Q: The target is PTS glucose transporter subunit IIB from Vibrio.

Target sequence: MIDKIRQFFNFLVRVNPNIGQETDGIVKAVGGLENIVHSGACATRLRLQLNDSALVDVDYLKCNGAFGVVLLDKSNVQIIYGVKANNYAQEIDARLQAL

Starting antibody Fv: VH: QVQLVQSGAEVKKPGASVKVSCKASGYTPTNFYMHWVRQAPGQGLEWMGRISFDKDDIKYAPRLQDRVTMTRDTSTSTVYMELSSLRSEDTAVYYCARRVDQPGEDKIVWGQGTTVTVSS VL: DVVMTQSPLSLPVTLGQPASISCKSSQSLLSSYNTTNLNWFQQRPGQSPRRLIYKASDRSSGVPDRFSGSGSGTDFTLKISRVEAEDVGVYYCMQALGVPNTFGQGTRLEIK

Predicted structure:
């Protein structure tokens, strides 16, 4: 049943409950949600389109779980997080949608 | 600072449509969704839906989805809410709202409200 | 739809005294990422609503620290430690987990 699969995934997220708090730090380090135009992920990278990539605090990100930070240009950053990258992108998207 | 300025009050007859605009001014990133919330006289708040400025992503409250249409014009930073087949119970103040989240500032900005009166 | 139930619906309070408002949801508001999707709004007479609290307990910018939110799962509380004259208005809880988003019925706070 799909419910059993959902329970297993919920258990995994509950065992590592820090995605919300970690996303708080990421959002601050990239200049706030207002600076995030688009968020997405590929396998290991959080991909952010920003209004201004000069607001990115690279040192904070590297000190707080990022394996690397790639400033592609004035509007684009990729942050290497591994398997958590998609979870961060999903949480950022939820925050952009909500009141 | 972001401000949301809505179009003026409307008086309509049952069966007509109304289109309310909400223009964002000031620094206006397109990444946040605009929400519509209405309030009938003496009543509580009712969420109507949300629309993205830069994506093809719109969510309507299921109760209204057959009558509500939300559109946007990104060149003018304006969102529109159109409600068709108006009834007397659609008499309400209609608000637009969006989140602001910058370092040191996390709040919701609301429009001033647009009164729509449906009377026969 | 998630039903949000507030109590009391009318709350007369003496100036300077504490006030407490309860909000209960028909289902848990905890997301899969351990974020609680419960907001509190204040609507002063004749004004647009204002968000006081998000994520059940976080104050929005500019909200005085006499306002606090608590609770988890389905049971939530908004507290005002010392009611001021400017606190008169209607208070709404709102869940933002599901579509549609839904509000409680409102609690009218008045000074005795």
């Amino acid at each position: 049943m799909i419910d059993k699969i959902r329970q297993f995934f919920n258990f995994l997220v509950r065992v590592n409950p820090n995605i919300g708090q970690e996303t708080d730090g990421i959002v601050k380090a990239v200049g706030g949600l207002e600076n995030i135009v688009h968020s997405g992920a590929c396998a290991t990278r959080l991909r952010l389109q920003l209004n201004d990539s000069a607001l990115v605090d690279v040192d904070y990100l590297k000190c707080n779980g990022a394996f690397g930070v790639v400033l592609l240009d004035k509007s684009n950053v990729q942050i290497i997080y591994g398997v958590k990258a998609n979870n961060y992108a999903q949480e950022i998207d939820a925050r952009l949608q909500a009141l | 600072q972001v401000q949301l300025v809505q179009s003026g009050a409307e008086v309509k007859k049952p069966g007509a449509s109304v289109k309310v605009s909400c223009k964002a001014s000031g620094y206006t990133p397109t990444n946040f969704y605009m929400h519509w919330v209405r309030q009938a006289p003496g009543q509580g708040l009712e969420w109507m839906g949300r629309i993205s400025f830069d994506k093809d992503d719109i969510k309507y409250a299921p109760r209204l989805q057959d009558r509500v249409t939300m559109t946007r014009d990104t060149s003018t930073s304006t969102v529109y809410m159109e409600l068709s087949s108006l009834r007397s119970e659609d008499t309400a103040v209609y608000y637009c709202a969006r989140r602001v989240d910058q370092p040191g500032e996390d709040k919701i900005v609301w429009g001033q409200g647009t009164t729509v009166t449906v009377s026969s | 739809d998630v039903v949000m139930t507030q109590s009391p619906l009318s709350l007369p309070v003496t100036l300077g005294q504490p006030a407490s408002i309860s909000c209960k949801s028909s289902q848990s508001l905890l997301s899969s990422y351990n974020t609680t999707n419960l907001n509190w709004f204040q609507q002063r007479p004749g004004q647009s609503p204002r968000r006081l609290i998000y994520k059940a307990s976080d104050r929005s910018s500019g909200v005085p620290d006499r306002f606090s939110g608590s609770g988890s799962g389905t049971d939530f509380t908004l507290k005002i430690s010392r009611v001021e004259a400017e606190d008169v208005g209607v208070y709404y809880c709102m869940q933002a987990l599901g579509v549609p988003n839904t509000f409680g019925q409102g609690t009218r706070l008045e000074i005795k």

A: Every structure and binding outcome discussed here is computed, not measured.

Q: Numbering each chain sequentially, how does VH p.His35Ile compare with the start?

A: It ranks worse, so the start remains the incumbent. VH His35, in CDR-H1, hydrogen-bonds to the backbone of target Gln97 and rests against Ala98 and Leu99 at the end of the target sequence. An isoleucine side chain cannot form that bond, which may explain the drop, although the candidate's pose is too uncertain to tell.

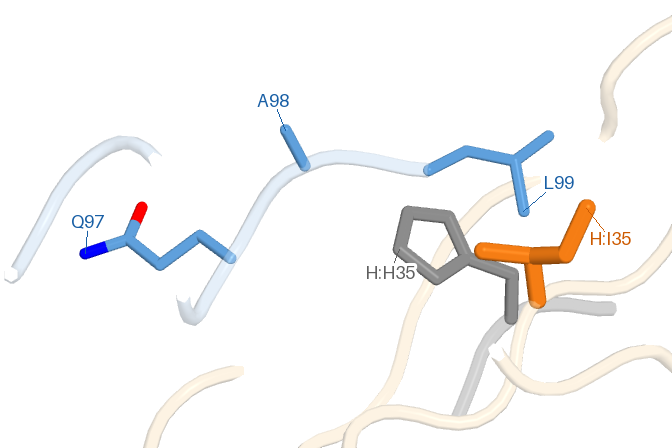
VH p.His35Ile, with the old side chain in gray, the new one in orange, and target Gln97, Ala98 and Leu99 in blue. Each close-up shows one of several predicted models, with close polar atoms joined by dashes; only those that persist from model to model count as bonds in the text.

Q: What about VH p.Ile108Phe, in CDR-H3?

A: This candidate ranks far worse and is dropped. VH Ile108 lies against target Leu99, while the phenylalanine version cannot be placed reliably. Both side chains are hydrophobic, so the likelier problem is the bulk of a rigid ring.

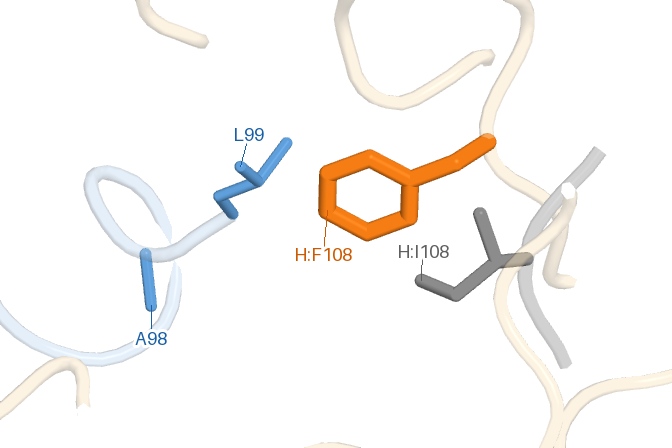
VH p.Ile108Phe, with target Ala98 and Leu99.

Q: How do VH p.Gln102Phe, VH p.Ile108Val and VL p.Asn34Gly fare together?

A: They rank far better, and all three enter the incumbent. VH Phe102 meets target Glu34, as the glutamine does, and the smaller VH Val108 still reaches target Leu99. VL Gly34 gives up most of the asparagine's contact with target Pro17. Nearby, VH Asp101 gains a hydrogen bond to the backbone of target Leu33. CDR-H3 may be seated better, but no single change can take the credit.

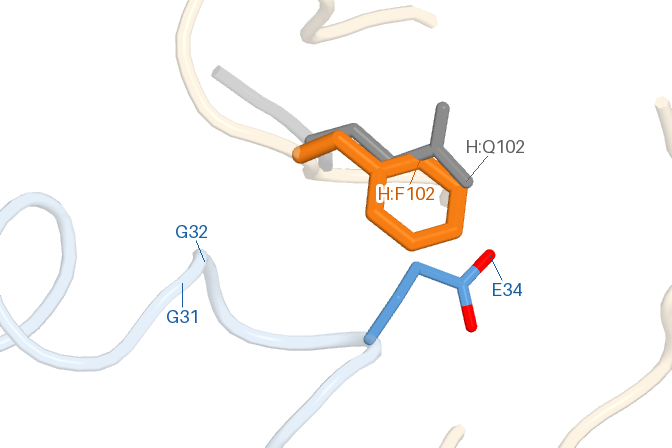
VH p.Gln102Phe, with target Gly31, Gly32 and Glu34.

Q: And VH p.Arg50Asn, in CDR-H2?

A: The ranking is about the same, so the incumbent stays. VH Arg50 lies against target Gln97 and hydrogen-bonds to it, whereas the shorter asparagine only grazes it. VH Lys59 picks up a hydrogen bond to the same glutamine, which may offset the loss.

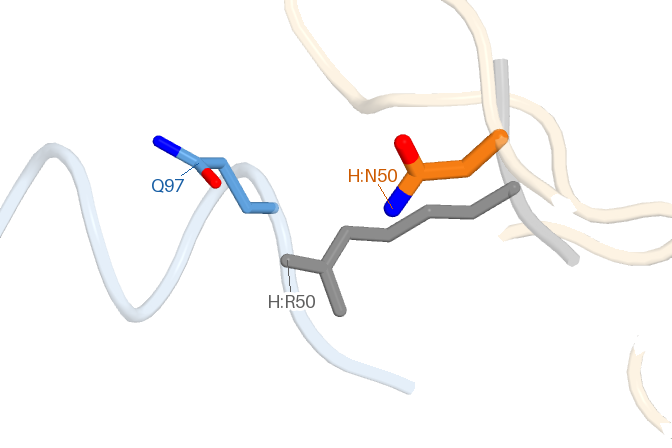
VH p.Arg50Asn, with target Gln97.

Q: What comes of combining VH p.Phe32Met, p.Ala97Trp and p.Arg98Tyr?

A: The combination ranks far worse and is set aside. In the incumbent, VH Phe32 contacts target Leu33, Glu34 and Leu96, VH Ala97 just brushes target Leu99, and VH Arg98 forms a salt bridge with target Glu34. No dependable pose emerges for the candidate. Losing the charge pair, losing the aromatic surface or crowding in a tryptophan could each contribute.

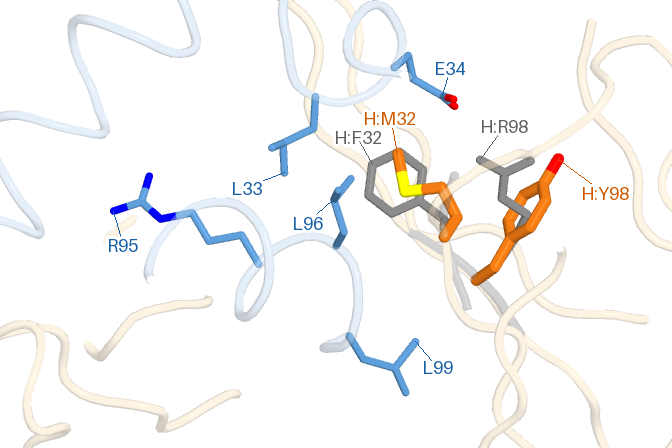
VH p.Phe32Met and p.Arg98Tyr, overlaid on the incumbent's pose, with target Leu33, Glu34 and Leu96.

Q: Where does VL p.Thr35Lys, in CDR-L1, land?

A: It ranks worse, and threonine stays. VL Thr35 hydrogen-bonds to target Glu91. Lysine instead touches target Gly20 and forms a salt bridge with target Asp24, but also brings its positive charge near target Arg95. Elsewhere, VH Asp101 loses its hydrogen bond to the backbone of target Leu33. The repulsion and lost bonds plausibly outweigh the new salt bridge.

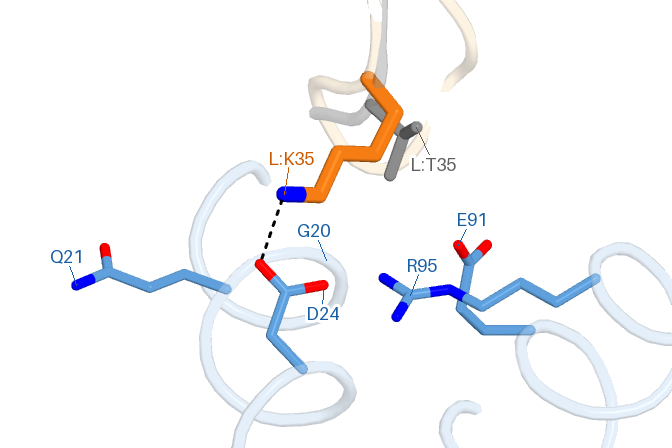
VL p.Thr35Lys, with target Gly20, Asp24, Glu91 and Arg95.

Q: What happens with VH p.Arg99Leu?

A: Leucine ranks far worse and is not kept. In this incumbent, VH Arg99 of CDR-H3 only skims target Leu33, Glu34, Arg95, Ala98 and Leu99, and the candidate has no trustworthy pose. Such light contacts do not explain so large a drop.

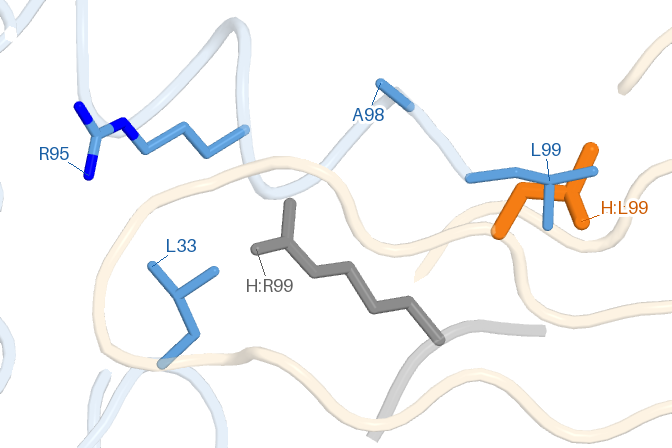
VH p.Arg99Leu, overlaid on the incumbent's pose, with target Leu33, Arg95, Ala98 and Leu99.

Q: How about VH p.Asn31Met, in CDR-H1?

A: It comes out roughly level, leaving the incumbent in place. VH Asn31 hydrogen-bonds to the target backbone at Leu33 and Ile36 and touches target Ile36 and Leu96. Methionine gives up those bonds and settles against target Val37 and Leu96, so hydrophobic contact seems to make up for the polar bonds.

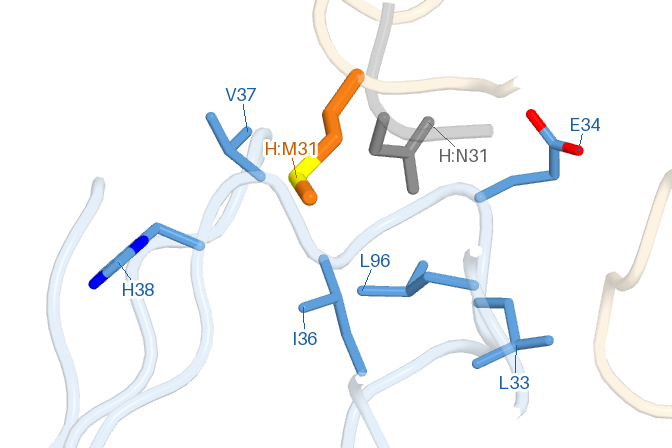
VH p.Asn31Met, with target Leu33, Ile36, Val37 and Leu96.

Q: And VL p.Asn37Trp, in CDR-L1?

A: This one ranks better and becomes the incumbent. VL Asn37 has no consistent contact with the target, while tryptophan reaches target Ala94, Arg95 and Ala98, around the end of a helix. Its broad ring probably suits the alanine methyl groups and the nonpolar stretch of the arginine side chain, covering surface that asparagine leaves unused.

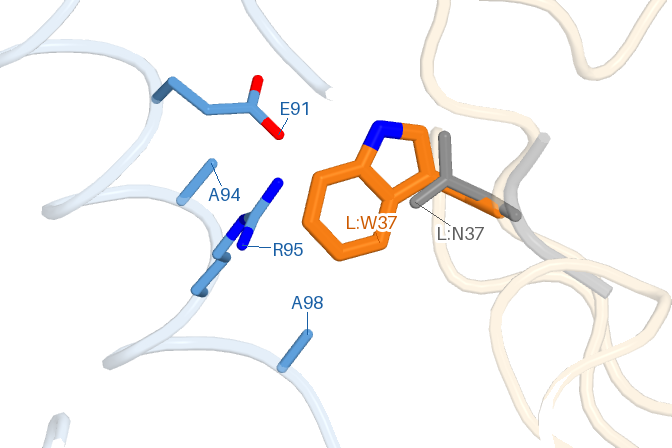
VL p.Asn37Trp, with target Ala94, Arg95 and Ala98.

Q: What does VH p.Pro29Ser do?

A: Serine ranks better and is carried forward. VH Pro29 leans on target Glu34, whereas serine hydrogen-bonds to the backbone of target Ile36. Next door, VH Thr28 gains a hydrogen bond to the backbone of target Glu34, and its own backbone bonds to target Asn51, while VH Tyr27 loses its bond to that asparagine. Replacing proline's rigid ring with a small polar side chain may let CDR-H1 fit the target more closely.

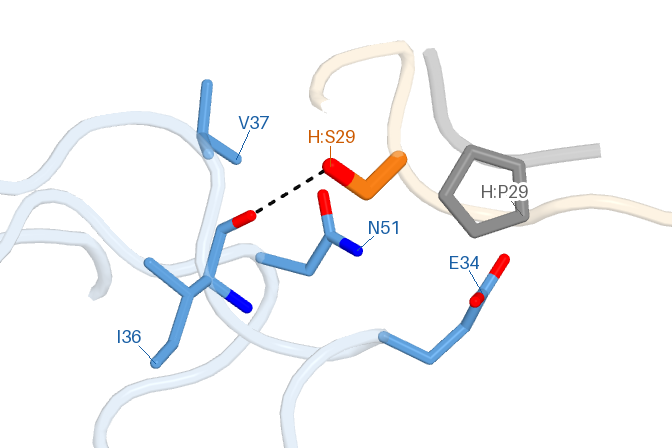
VH p.Pro29Ser, with target Glu34, Ile36 and Asn51.

Q: What about the neighboring change, VH p.Thr28Ser?

A: The ranking hardly moves, so threonine is retained. Both residues hydrogen-bond to the backbone of target Glu34 and use their own backbone to bond with target Asn51. Serine loses the side-chain bond to that asparagine but adds a backbone bond to the glutamate. Threonine's methyl group appears to matter little.

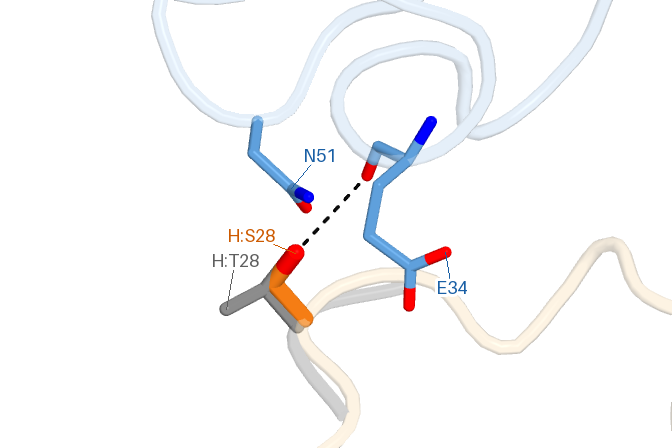
VH p.Thr28Ser, with target Glu34 and Asn51.

Q: How does a candidate with VH p.Arg50Thr, p.Asp57Thr and p.Arg99Met compare?

A: It ranks far worse, and none of the changes is kept. Neither threonine holds a contact, so target Gln97 loses its hydrogen bond with VH Arg50 and a faint touch from VH Asp57. In this incumbent, VH Arg99 lies against target Leu33 and Leu99 and hydrogen-bonds to the backbone of target Arg95; methionine only skims that area. VH Thr28 and Ser29 also lose hydrogen bonds. Since replacing VH Arg50 alone with asparagine is tolerated and replacing VH Arg99 alone with leucine is costly, the loss of Arg99 is the leading suspect, though unproven here.

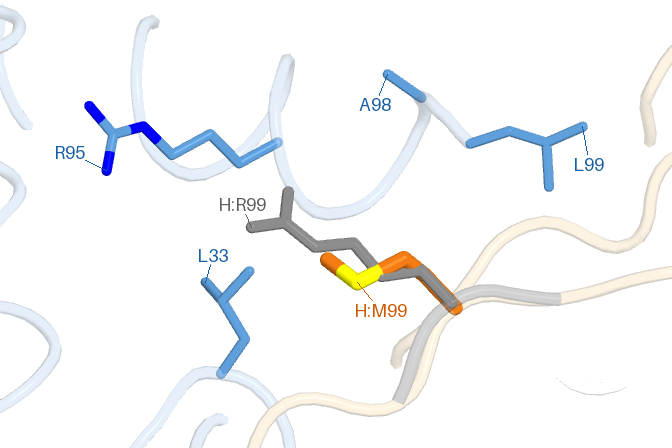
VH p.Arg99Met, with target Leu33, Arg95, Ala98 and Leu99.

Q: And VH p.Pro103Leu, in CDR-H3?

A: The candidate ranks better and takes over as incumbent. Proline simply touches target Gly31. Leucine, which has the backbone NH that proline lacks, forms a backbone-to-backbone hydrogen bond with that glycine and makes hydrophobic contact with target Leu55. VH Phe102 now reaches that leucine too, VH Asp101 meets target Gly32, and VH Tyr27 meets target Glu34. These gains seem to outweigh the loss of the hydrogen bonds that VH Thr28 and Ser29 gain with p.Pro29Ser.

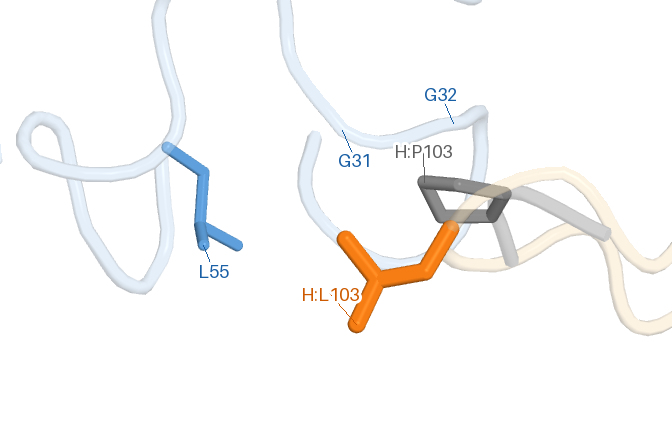
VH p.Pro103Leu, with target Gly31, Gly32 and Leu55.

Q: What is the result of VH p.Thr30Leu?

A: It is essentially a tie, and the incumbent stands. Neither side chain at this CDR-H1 position engages the target consistently, so the added hydrophobic surface apparently finds no partner. VH Tyr27 loses contact with target Glu34 at no evident cost.

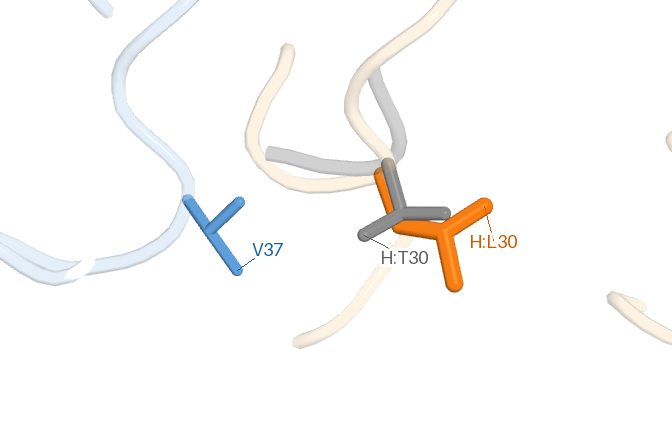
VH p.Thr30Leu, with target Val37.

Q: How does the charge reversal VH p.Asp57Lys fare?

A: It ranks about the same and is not adopted. VH Asp57, in CDR-H2, only grazes target Gln97, and lysine makes no lasting contact. VH Tyr27 again slips off target Glu34. The position is probably too peripheral for its charge to count.

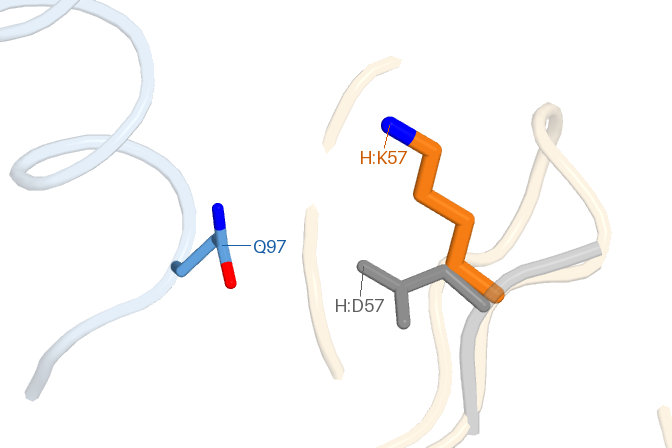
VH p.Asp57Lys, with target Gln97.

Q: What about VH p.Asn31Pro, p.Arg50Tyr and p.Asp101Glu together?

A: That set ranks worse, so the incumbent is unchanged. VH Pro31 still touches target Val37 but lacks the asparagine's hydrogen bond to its backbone. VH Tyr50 scarcely reaches target Gln97, losing the arginine's bond. VH Glu101 preserves the aspartate's contacts with target Gly32, Leu33 and Glu34. Elsewhere, VH Leu103 loses its hold on target Gly31 and Leu55, and VH His35 loses contact with target Ala98. The cost may lie partly in these knock-on losses, and it cannot be assigned to one change.

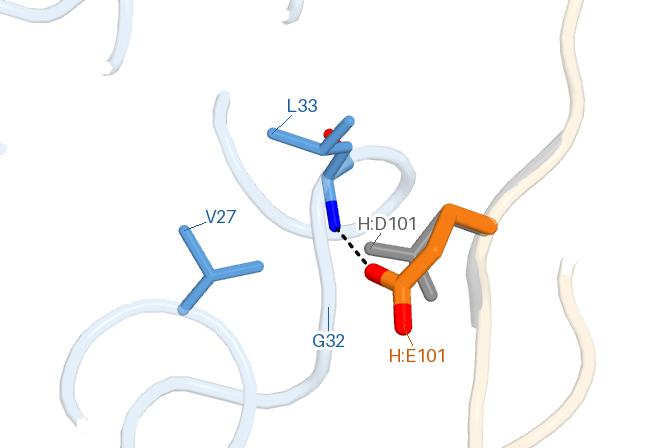
VH p.Asp101Glu, with target Val27, Gly32 and Leu33.

Q: And VH p.Thr28Ile and VH p.Asp101Glu with VL p.Tyr33Gly?

A: This candidate also ranks worse and is dropped. VL Tyr33 lies against target Ile19, Asn87 and Glu91 and hydrogen-bonds to target Asn87 and Gln90. Glycine retains only the backbone bond with target Gly20. VH Glu101 keeps its backbone pairing but loses the side-chain bond to the backbone of target Leu33, while VH Ile28 adds contact with target Glu34 and Asn51. Removing the tyrosine is a plausible cause, although the glutamate may contribute.

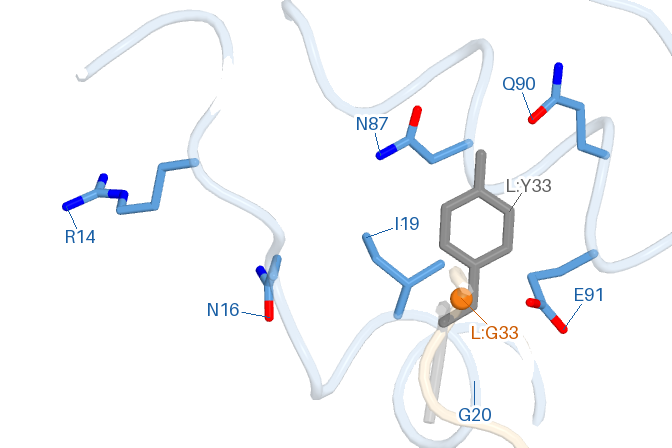
VL p.Tyr33Gly, with target Ile19, Gly20, Asn87, Gln90 and Glu91.

Q: How does VH p.Thr28Ile do alone?

A: It ranks about level, so threonine stays. In this incumbent, VH Thr28 only brushes target Glu34. Isoleucine bonds to that glutamate through its backbone and rests against both it and target Asn51. VH Ser29 regains its bond to the backbone of target Ile36, but VH Tyr27 and Ser29 no longer nestle against target Glu34, so the gains and losses may cancel. This suggests that the previous candidate's drop comes from one or both of its other changes.

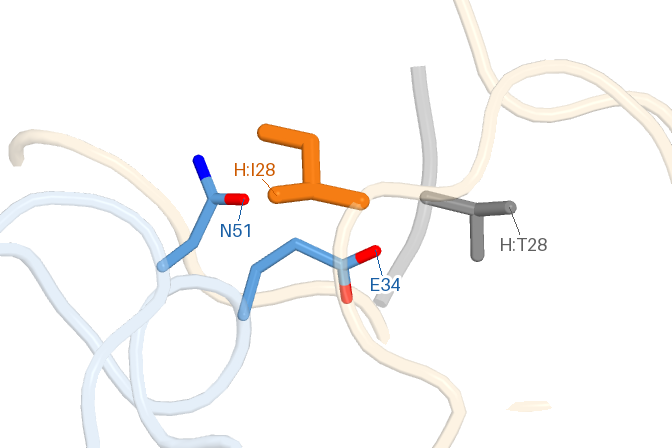
VH p.Thr28Ile, with target Glu34 and Asn51.

Q: Which design is best overall?

A: It is the incumbent carrying VH p.Pro29Ser, p.Gln102Phe, p.Pro103Leu and p.Ile108Val, with VL p.Asn34Gly and p.Asn37Trp. It ranks far better than the start, and its interface is predicted with confidence.

Its sequence: VH: QVQLVQSGAEVKKPGASVKVSCKASGYTSTNFYMHWVRQAPGQGLEWMGRISFDKDDIKYAPRLQDRVTMTRDTSTSTVYMELSSLRSEDTAVYYCARRVDFLGEDKVVWGQGTTVTVSS VL: DVVMTQSPLSLPVTLGQPASISCKSSQSLLSSYGTTWLNWFQQRPGQSPRRLIYKASDRSSGVPDRFSGSGSGTDFTLKISRVEAEDVGVYYCMQALGVPNTFGQGTRLEIK

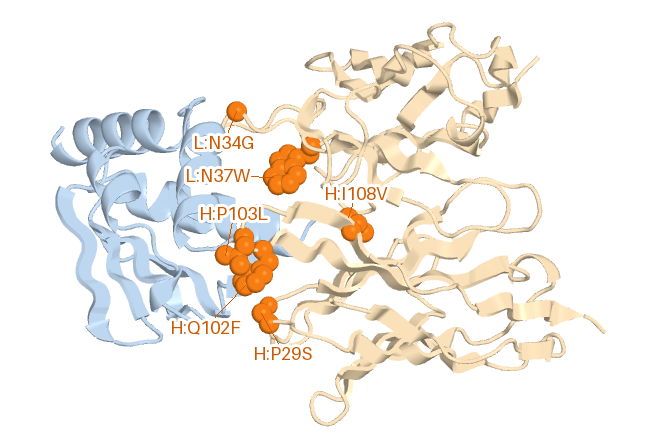
The whole final complex, with the target in pale blue, the binder in pale orange, and side chains that differ from the start as orange spheres.

Q: What does this target want from a binder?

A: The predictions favor a CDR-H3 that pairs with the target backbone between Gly31 and Glu34, through VH Asp101 and Leu103. Hydrophobic VH Phe102 and Leu103 cover target Leu55, and positively charged VH Arg98 meets target Glu34. In CDR-H1, small, polar serine is preferred to proline at VH position 29.

Along target Ala94 to Leu99, they favor a broad aromatic at VL Trp37, a compact aliphatic such as VH Val108, and side chains that hydrogen-bond to the target backbone: VH His35, VH Arg99 and VL Asn39. On the preceding stretch of helix, VL Tyr33 supplies a ring and a hydroxyl, and VL Thr35 provides a short polar partner for target Glu91.

The changes made singly at VH positions 28, 30, 31, 50 and 57 have little effect on predicted binding. The predictions argue against hydrophobic replacements for VH His35 or Arg99, a bulky ring at VH position 108, and a lysine at VL position 35, near target Arg95. Replacing VH Phe32, VH Arg98, VH Asp101 or VL Tyr33 also looks unfavorable, though that evidence comes only from combined changes.